# Fitting a nanobody to a bacterial toxin

The surface this nanobody covers joins the end of a helix, the loop that follows it, a hydrophobic patch on the strands, an acidic turn and the N-terminus. It belongs to a Rhodospirillales protein, the cytotoxic translational repressor of a toxin-antitoxin stability system.

Target: MPTVTYRKTPLKVLRRMQPKTARAIRDKVAEITEAPSGQAHGVVKLAGRPGYRVCVGDWRVIFEMDGEALDVLDINTRGGAYKTRKRKRP

Starting nanobody: QVQLQESGGGLVQPGGSLRLSCAASGSISRILIQGWYRQTPGNQRELVATIFAFGFITYADSLKGRFTISRENAENTVYLQMNSLKPEDTAIYYCKYILSRSGGGYDSYWGQGTQVTVSS

Numbering runs sequentially along each chain, without an antibody scheme. All structures and binding changes are computational predictions, not measurements. Each variant is built on the working design, the best so far, and compared with it.

## CDR1, CDR2 and the hydrophobic patch

Problem: Is a variant with I to R at position 33 and F to N at position 56 likely to gain or lose affinity?

Solution: It is predicted to lose affinity. Binder I33 rests against target P2 and E68, and binder F56 against target Y52, F63 and M65. Losing these nonpolar contacts may hurt, but the variant cannot be placed reliably, and neither mutation is isolated.

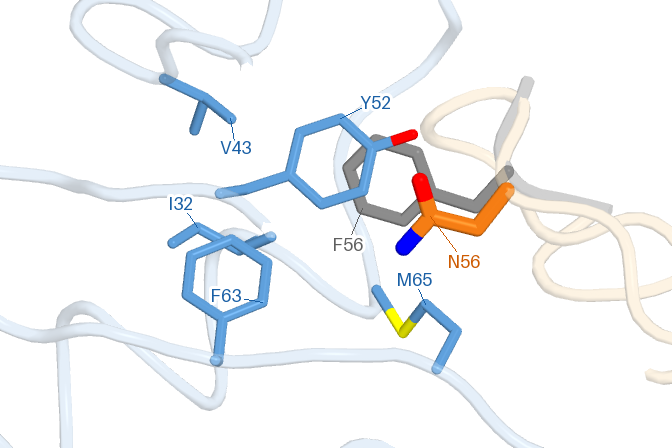
F to N at position 56, laid onto the earlier pose, with the old side chain gray, the new orange, and target residues including Y52, F63 and M65 blue. These views use one predicted model apiece and draw its polar contacts as dashes; the text follows the consensus of the predictions, so the two can differ.

Problem: Is L to F at position 32 worth synthesizing for tighter binding?

Solution: Probably not; predicted binding is about the same, so leucine stays. The ring keeps target P2 and trades E34 for T33. Binder S100 picks up target E34 while some packing elsewhere lapses, suggesting an even exchange.

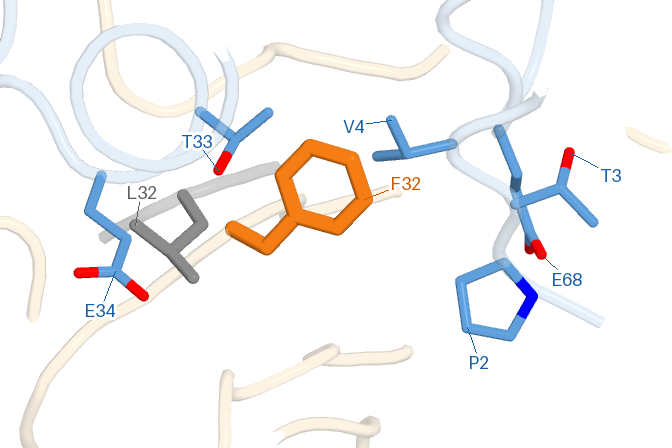
L to F at position 32, near target P2, T33 and E34.

Problem: Is F to W at position 54 affinity-enhancing, affinity-reducing or neutral?

Solution: Affinity-reducing, by prediction. The phenylalanine sits among target I32, A35 and A40. Tryptophan may be too bulky there, though its placement is uncertain.

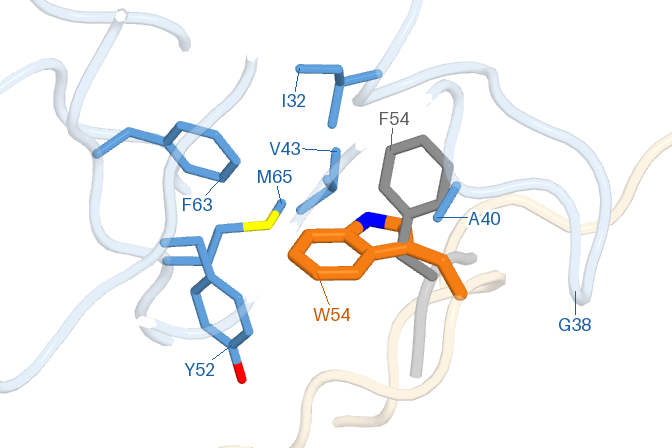
F to W at position 54, near target I32, A40 and V43.

Problem: Is F to I at position 54, with Y to S at position 106, a downgrade?

Solution: No, it is a predicted upgrade and becomes the working design. Isoleucine keeps target A35 and A40, leaving I32 to binder F56. In CDR3, serine gives up the tyrosine's contact with target P2 but hydrogen-bonds to the backbone of M1. Smaller side chains may fit more easily, though either mutation could carry the gain.

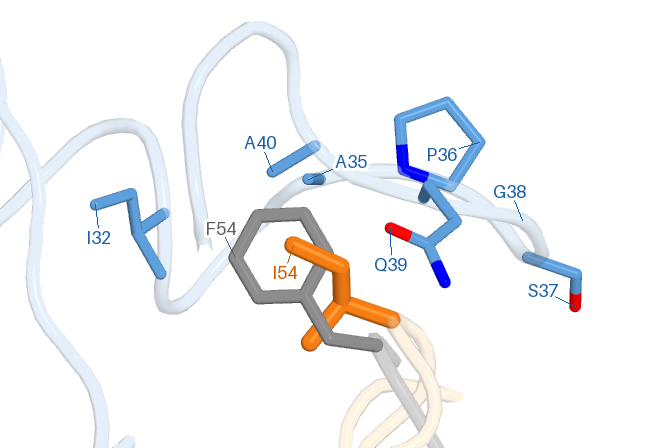
F to I at position 54, near target I32, A35 and A40.

## CDR2 beside the acidic turn

Problem: Does F to Y at position 52, with I to M at position 54, raise, lower or preserve binding?

Solution: It lowers predicted binding sharply. Binder F52 lies against target M65, E68 and A69, and binder I54 against target A35 and A40. No dependable structure emerges to show what replaces those contacts.

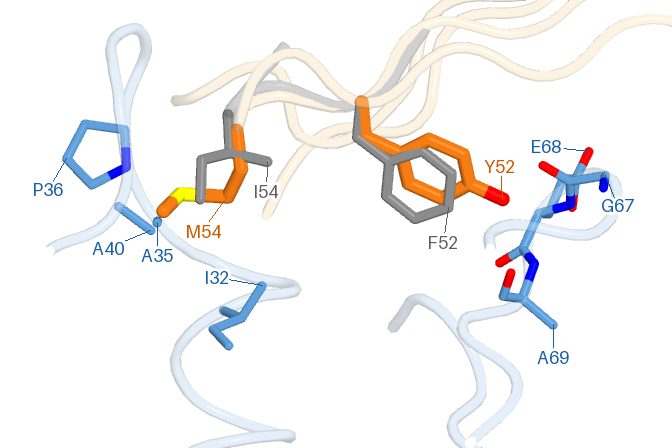
F to Y at position 52 and I to M at position 54, laid onto the earlier pose near target A35, A40 and E68.

Problem: Does binding rise after F to Y at position 52 alone?

Solution: No, computed binding falls steeply, even without the methionine. The only addition is a hydroxyl, which may be buried without a partner near target M65, E68 and A69. The pose is too uncertain to confirm this.

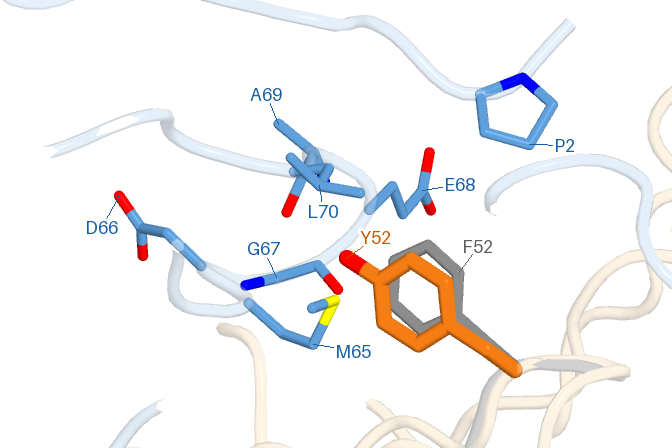
F to Y at position 52, laid onto the earlier pose near target M65, E68 and A69.

Problem: Is F to W at position 52 likely to gain or lose affinity?

Solution: It is expected to gain affinity, and is carried forward. Tryptophan keeps the phenylalanine's partners, reaches target P2, T33 and L70, and hydrogen-bonds to the backbone of G67. The indole apparently supplies both a broader surface and a donor better placed than tyrosine's.

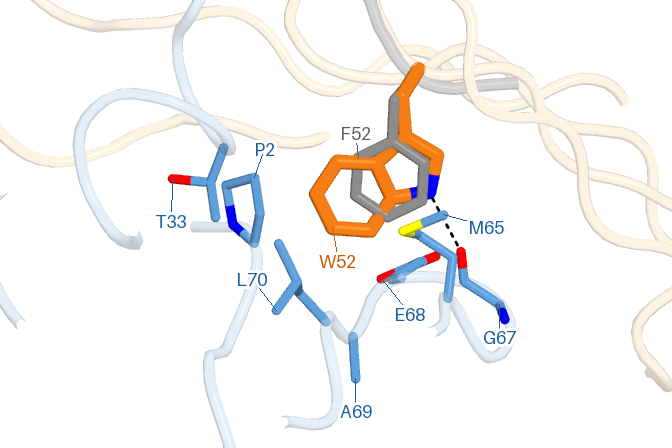
F to W at position 52, near target P2, T33, G67 and L70.

## CDR1 and CDR3 around the target's N-terminus

Problem: Is L to N at position 32, with G to V at position 105, worth making?

Solution: No, it is predicted to bind far worse. Asparagine trades packing against target P2 and E34 for a hydrogen bond to the T33 backbone. Valine finds no lasting partner where glycine grazes target M1. Binder A53 and I54 also lose their backbone bonds to target S37 and A35. Either mutation could be responsible.

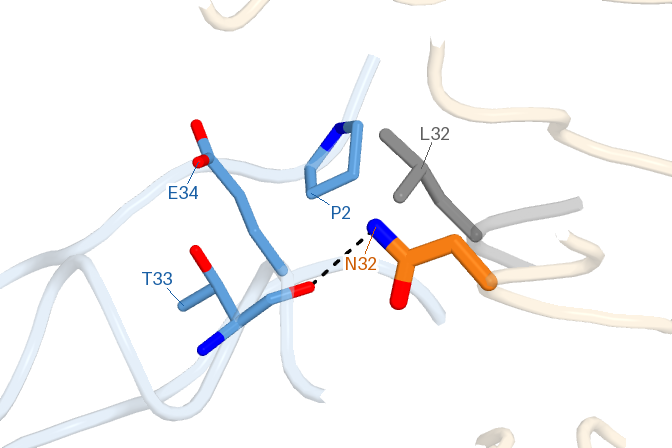
L to N at position 32, near target P2, T33 and E34.

Problem: Is I to P at position 98 enhancing, reducing or neutral for affinity?

Solution: Strongly reducing, as modelled. Isoleucine leans on target E68, whereas the proline variant has no trustworthy pose. Proline restricts the backbone and lacks an amide hydrogen, so it may distort the base of CDR3.

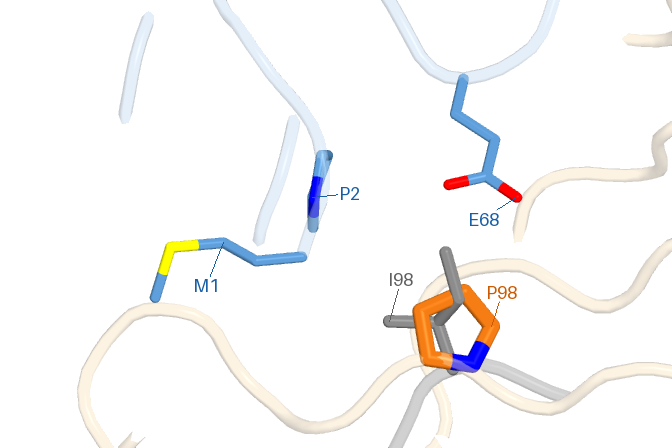
I to P at position 98, near target M1, P2 and E68.

Problem: Should L to G at position 32, with S to G at position 106, count as a downgrade?

Solution: Yes, a large predicted one. Position 32 lets go of target P2 and E34, position 106 loses its hydrogen bond to target M1, and binder R30 loses its bond to target E34. The glycines remove contact surface and probably loosen both loops.

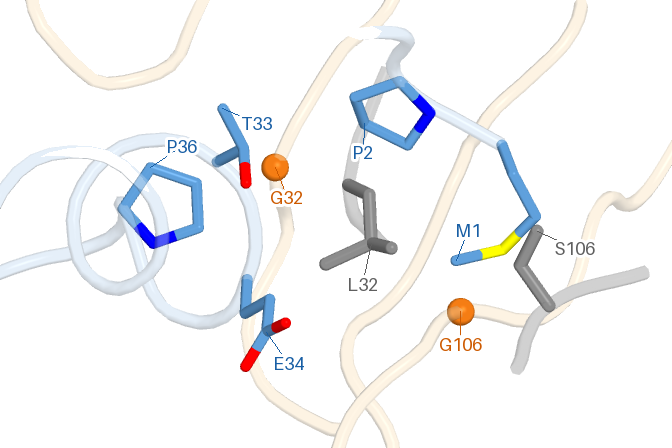
L to G at position 32 and S to G at position 106, near target M1, P2 and E34.

Problem: Does R to S at position 30, with K to R at position 96, raise, lower or preserve binding?

Solution: It lowers computed binding. Serine fails to keep the hydrogen bond to the backbone of target E34, while the new arginine preserves the lysine's salt bridge to target E68. That casts suspicion on position 30, though CDR2's backbone bonds also shift and neither mutation is tested alone.

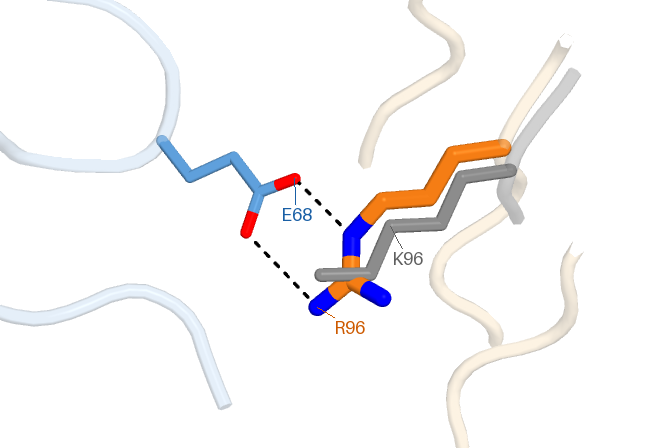
K to R at position 96, beside target E68.

Problem: Does binding rise after S to W at position 106?

Solution: No, it is predicted to fall. Tryptophan covers target M1 and P2 but forfeits the hydrogen bond to M1. Binder L32 loses target P2, and binder A53 its backbone bond to target S37, so the large ring may unsettle the wider fit.

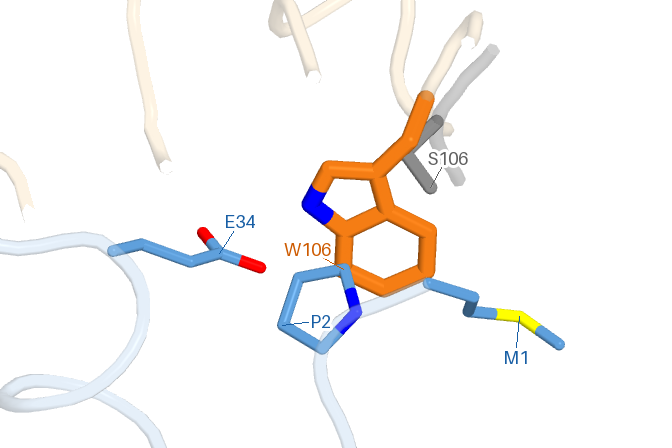
S to W at position 106, near target M1, P2 and E34.

## The target's strands, helix end and adjoining loop

Problem: Is F to Y at position 56 likely to gain or lose affinity?

Solution: A loss is predicted. Phenylalanine contacts target I32, V43, Y52, F63 and M65, while tyrosine keeps only Y52 and M65. CDR2's backbone bonds to target A35 and S37 also disappear. The hydroxyl plausibly suits this greasy patch poorly.

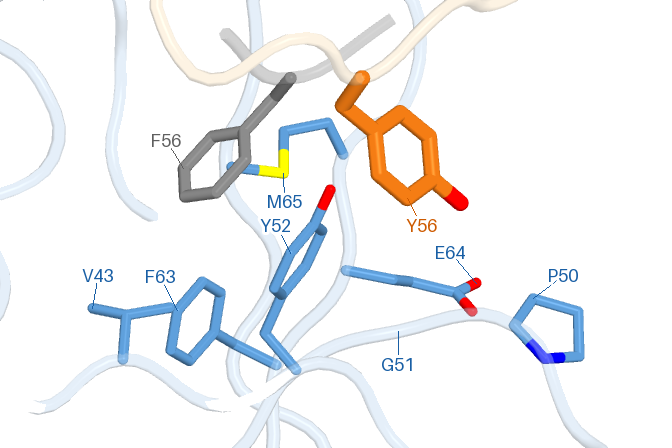
F to Y at position 56, near target Y52, F63 and M65.

Problem: Does I to Q at position 54 merit synthesis for tighter binding?

Solution: No, it is expected to bind worse. Glutamine hydrogen-bonds to the backbone of target I32 and A35, but the backbone-to-backbone bonds with A35 and S37 are lost. The new bonds may not repay that loss and the cost of stripping water from an amide.

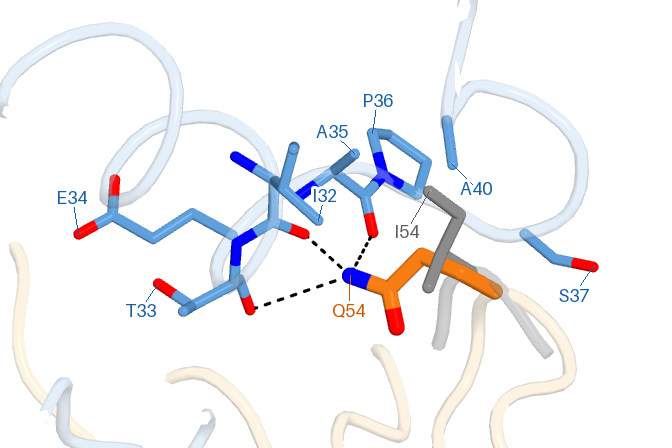
I to Q at position 54, near target I32, A35 and S37.

Problem: Is I to V at position 33, with I to F at position 54, affinity-enhancing, affinity-reducing or neutral?

Solution: Strongly affinity-reducing, by prediction. The shorter valine loses target E68 and only brushes P2. Phenylalanine meets target I32 in place of A35 and H41, and the backbone bond to A35 goes. Both mutations may contribute.

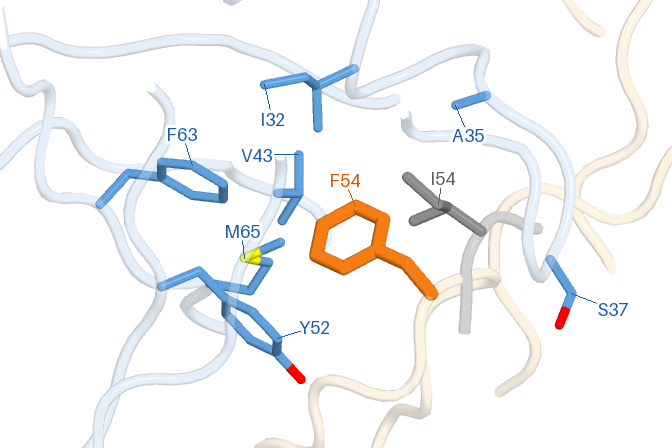
I to F at position 54, near target I32, A35 and S37.

Problem: Is W to I at position 52, with A to Y at position 53, a step down?

Solution: Yes, a large step down in modelled binding, with no reliable pose. Isoleucine is unlikely to match tryptophan's broad packing, and its side chain cannot hydrogen-bond to target G67. Tyrosine might also crowd the spot where binder A53 pairs with the backbone of target S37.

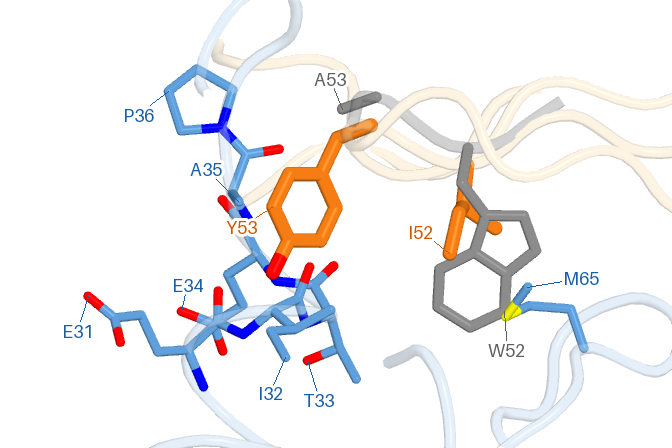
W to I at position 52 and A to Y at position 53, laid onto the earlier pose near target T33, P36 and M65.

Problem: Does T to G at position 58, with G to P at position 105, raise, lower or preserve binding?

Solution: It lowers predicted binding. Threonine lies against target M65 and D66 and hydrogen-bonds to the G67 backbone, whereas glycine scarcely reaches M65. Position 105 skims target M1 either way. The missing threonine is the more visible loss, though proline could also reshape CDR3.

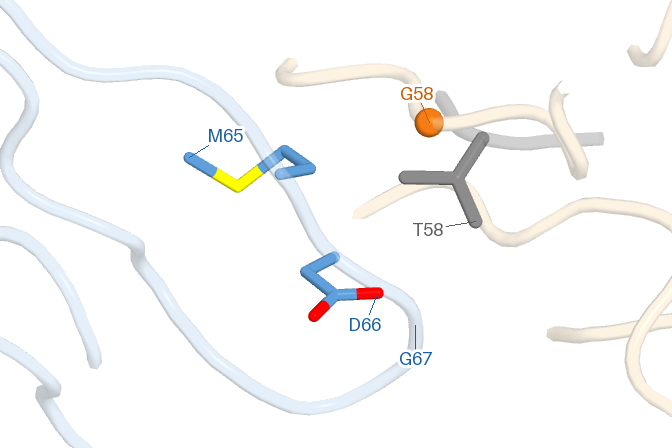
T to G at position 58, near target M65, D66 and G67.

Problem: Does binding rise after F to I at position 56 and S to K at position 100?

Solution: Yes, predicted binding rises, and both mutations are kept. Lysine forms a salt bridge with target E34, where serine has no stable contact. Isoleucine retains target Y52 and M65 but gives up I32, V43 and F63. Unlike the variant with tyrosine there, this one preserves CDR2's backbone bonds. The charge pair may outweigh the lost packing, but the two effects are not separated.

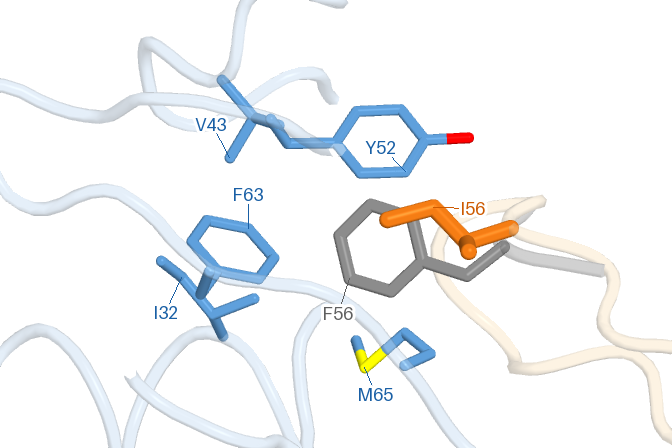
F to I at position 56, near target Y52, F63 and M65.

## The whole interface

The best design carries F to W at position 52, F to I at positions 54 and 56, S to K at position 100 and Y to S at position 106. It is predicted to bind far better than the starting nanobody, and its interface is modelled with confidence.

Final nanobody: QVQLQESGGGLVQPGGSLRLSCAASGSISRILIQGWYRQTPGNQRELVATIWAIGIITYADSLKGRFTISRENAENTVYLQMNSLKPEDTAIYYCKYILKRSGGGSDSYWGQGTQVTVSS

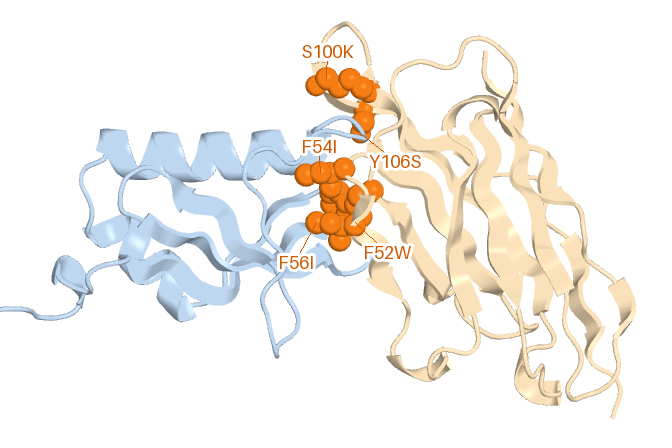
The final complex, with the target pale blue, the binder pale orange and the mutated side chains as orange spheres.

What does this target want from a binder? The predictions favor tryptophan at binder position 52, spanning the helix end and the acidic turn, with nonpolar side chains at 54 and 56, both isoleucine in the best design. They favor keeping the backbone of binder 53 and 54 paired with target S37 and A35.

Around that core, they favor hydrophobic packing from binder 32, 33 and 98 near target P2, threonine at 58 for target G67, and a small hydrogen-bonding residue at 106 for target M1. Positive charges at binder 96 and 100 meet target E68 and E34, while arginine at binder 30 reaches the E34 backbone.

They disfavor tyrosine at binder 52 or 56, glutamine at 54, tryptophan at 54 or 106, and proline at 98. Glycine at 32, 58 or 106 also looks unfavorable, though that evidence comes only from paired mutations.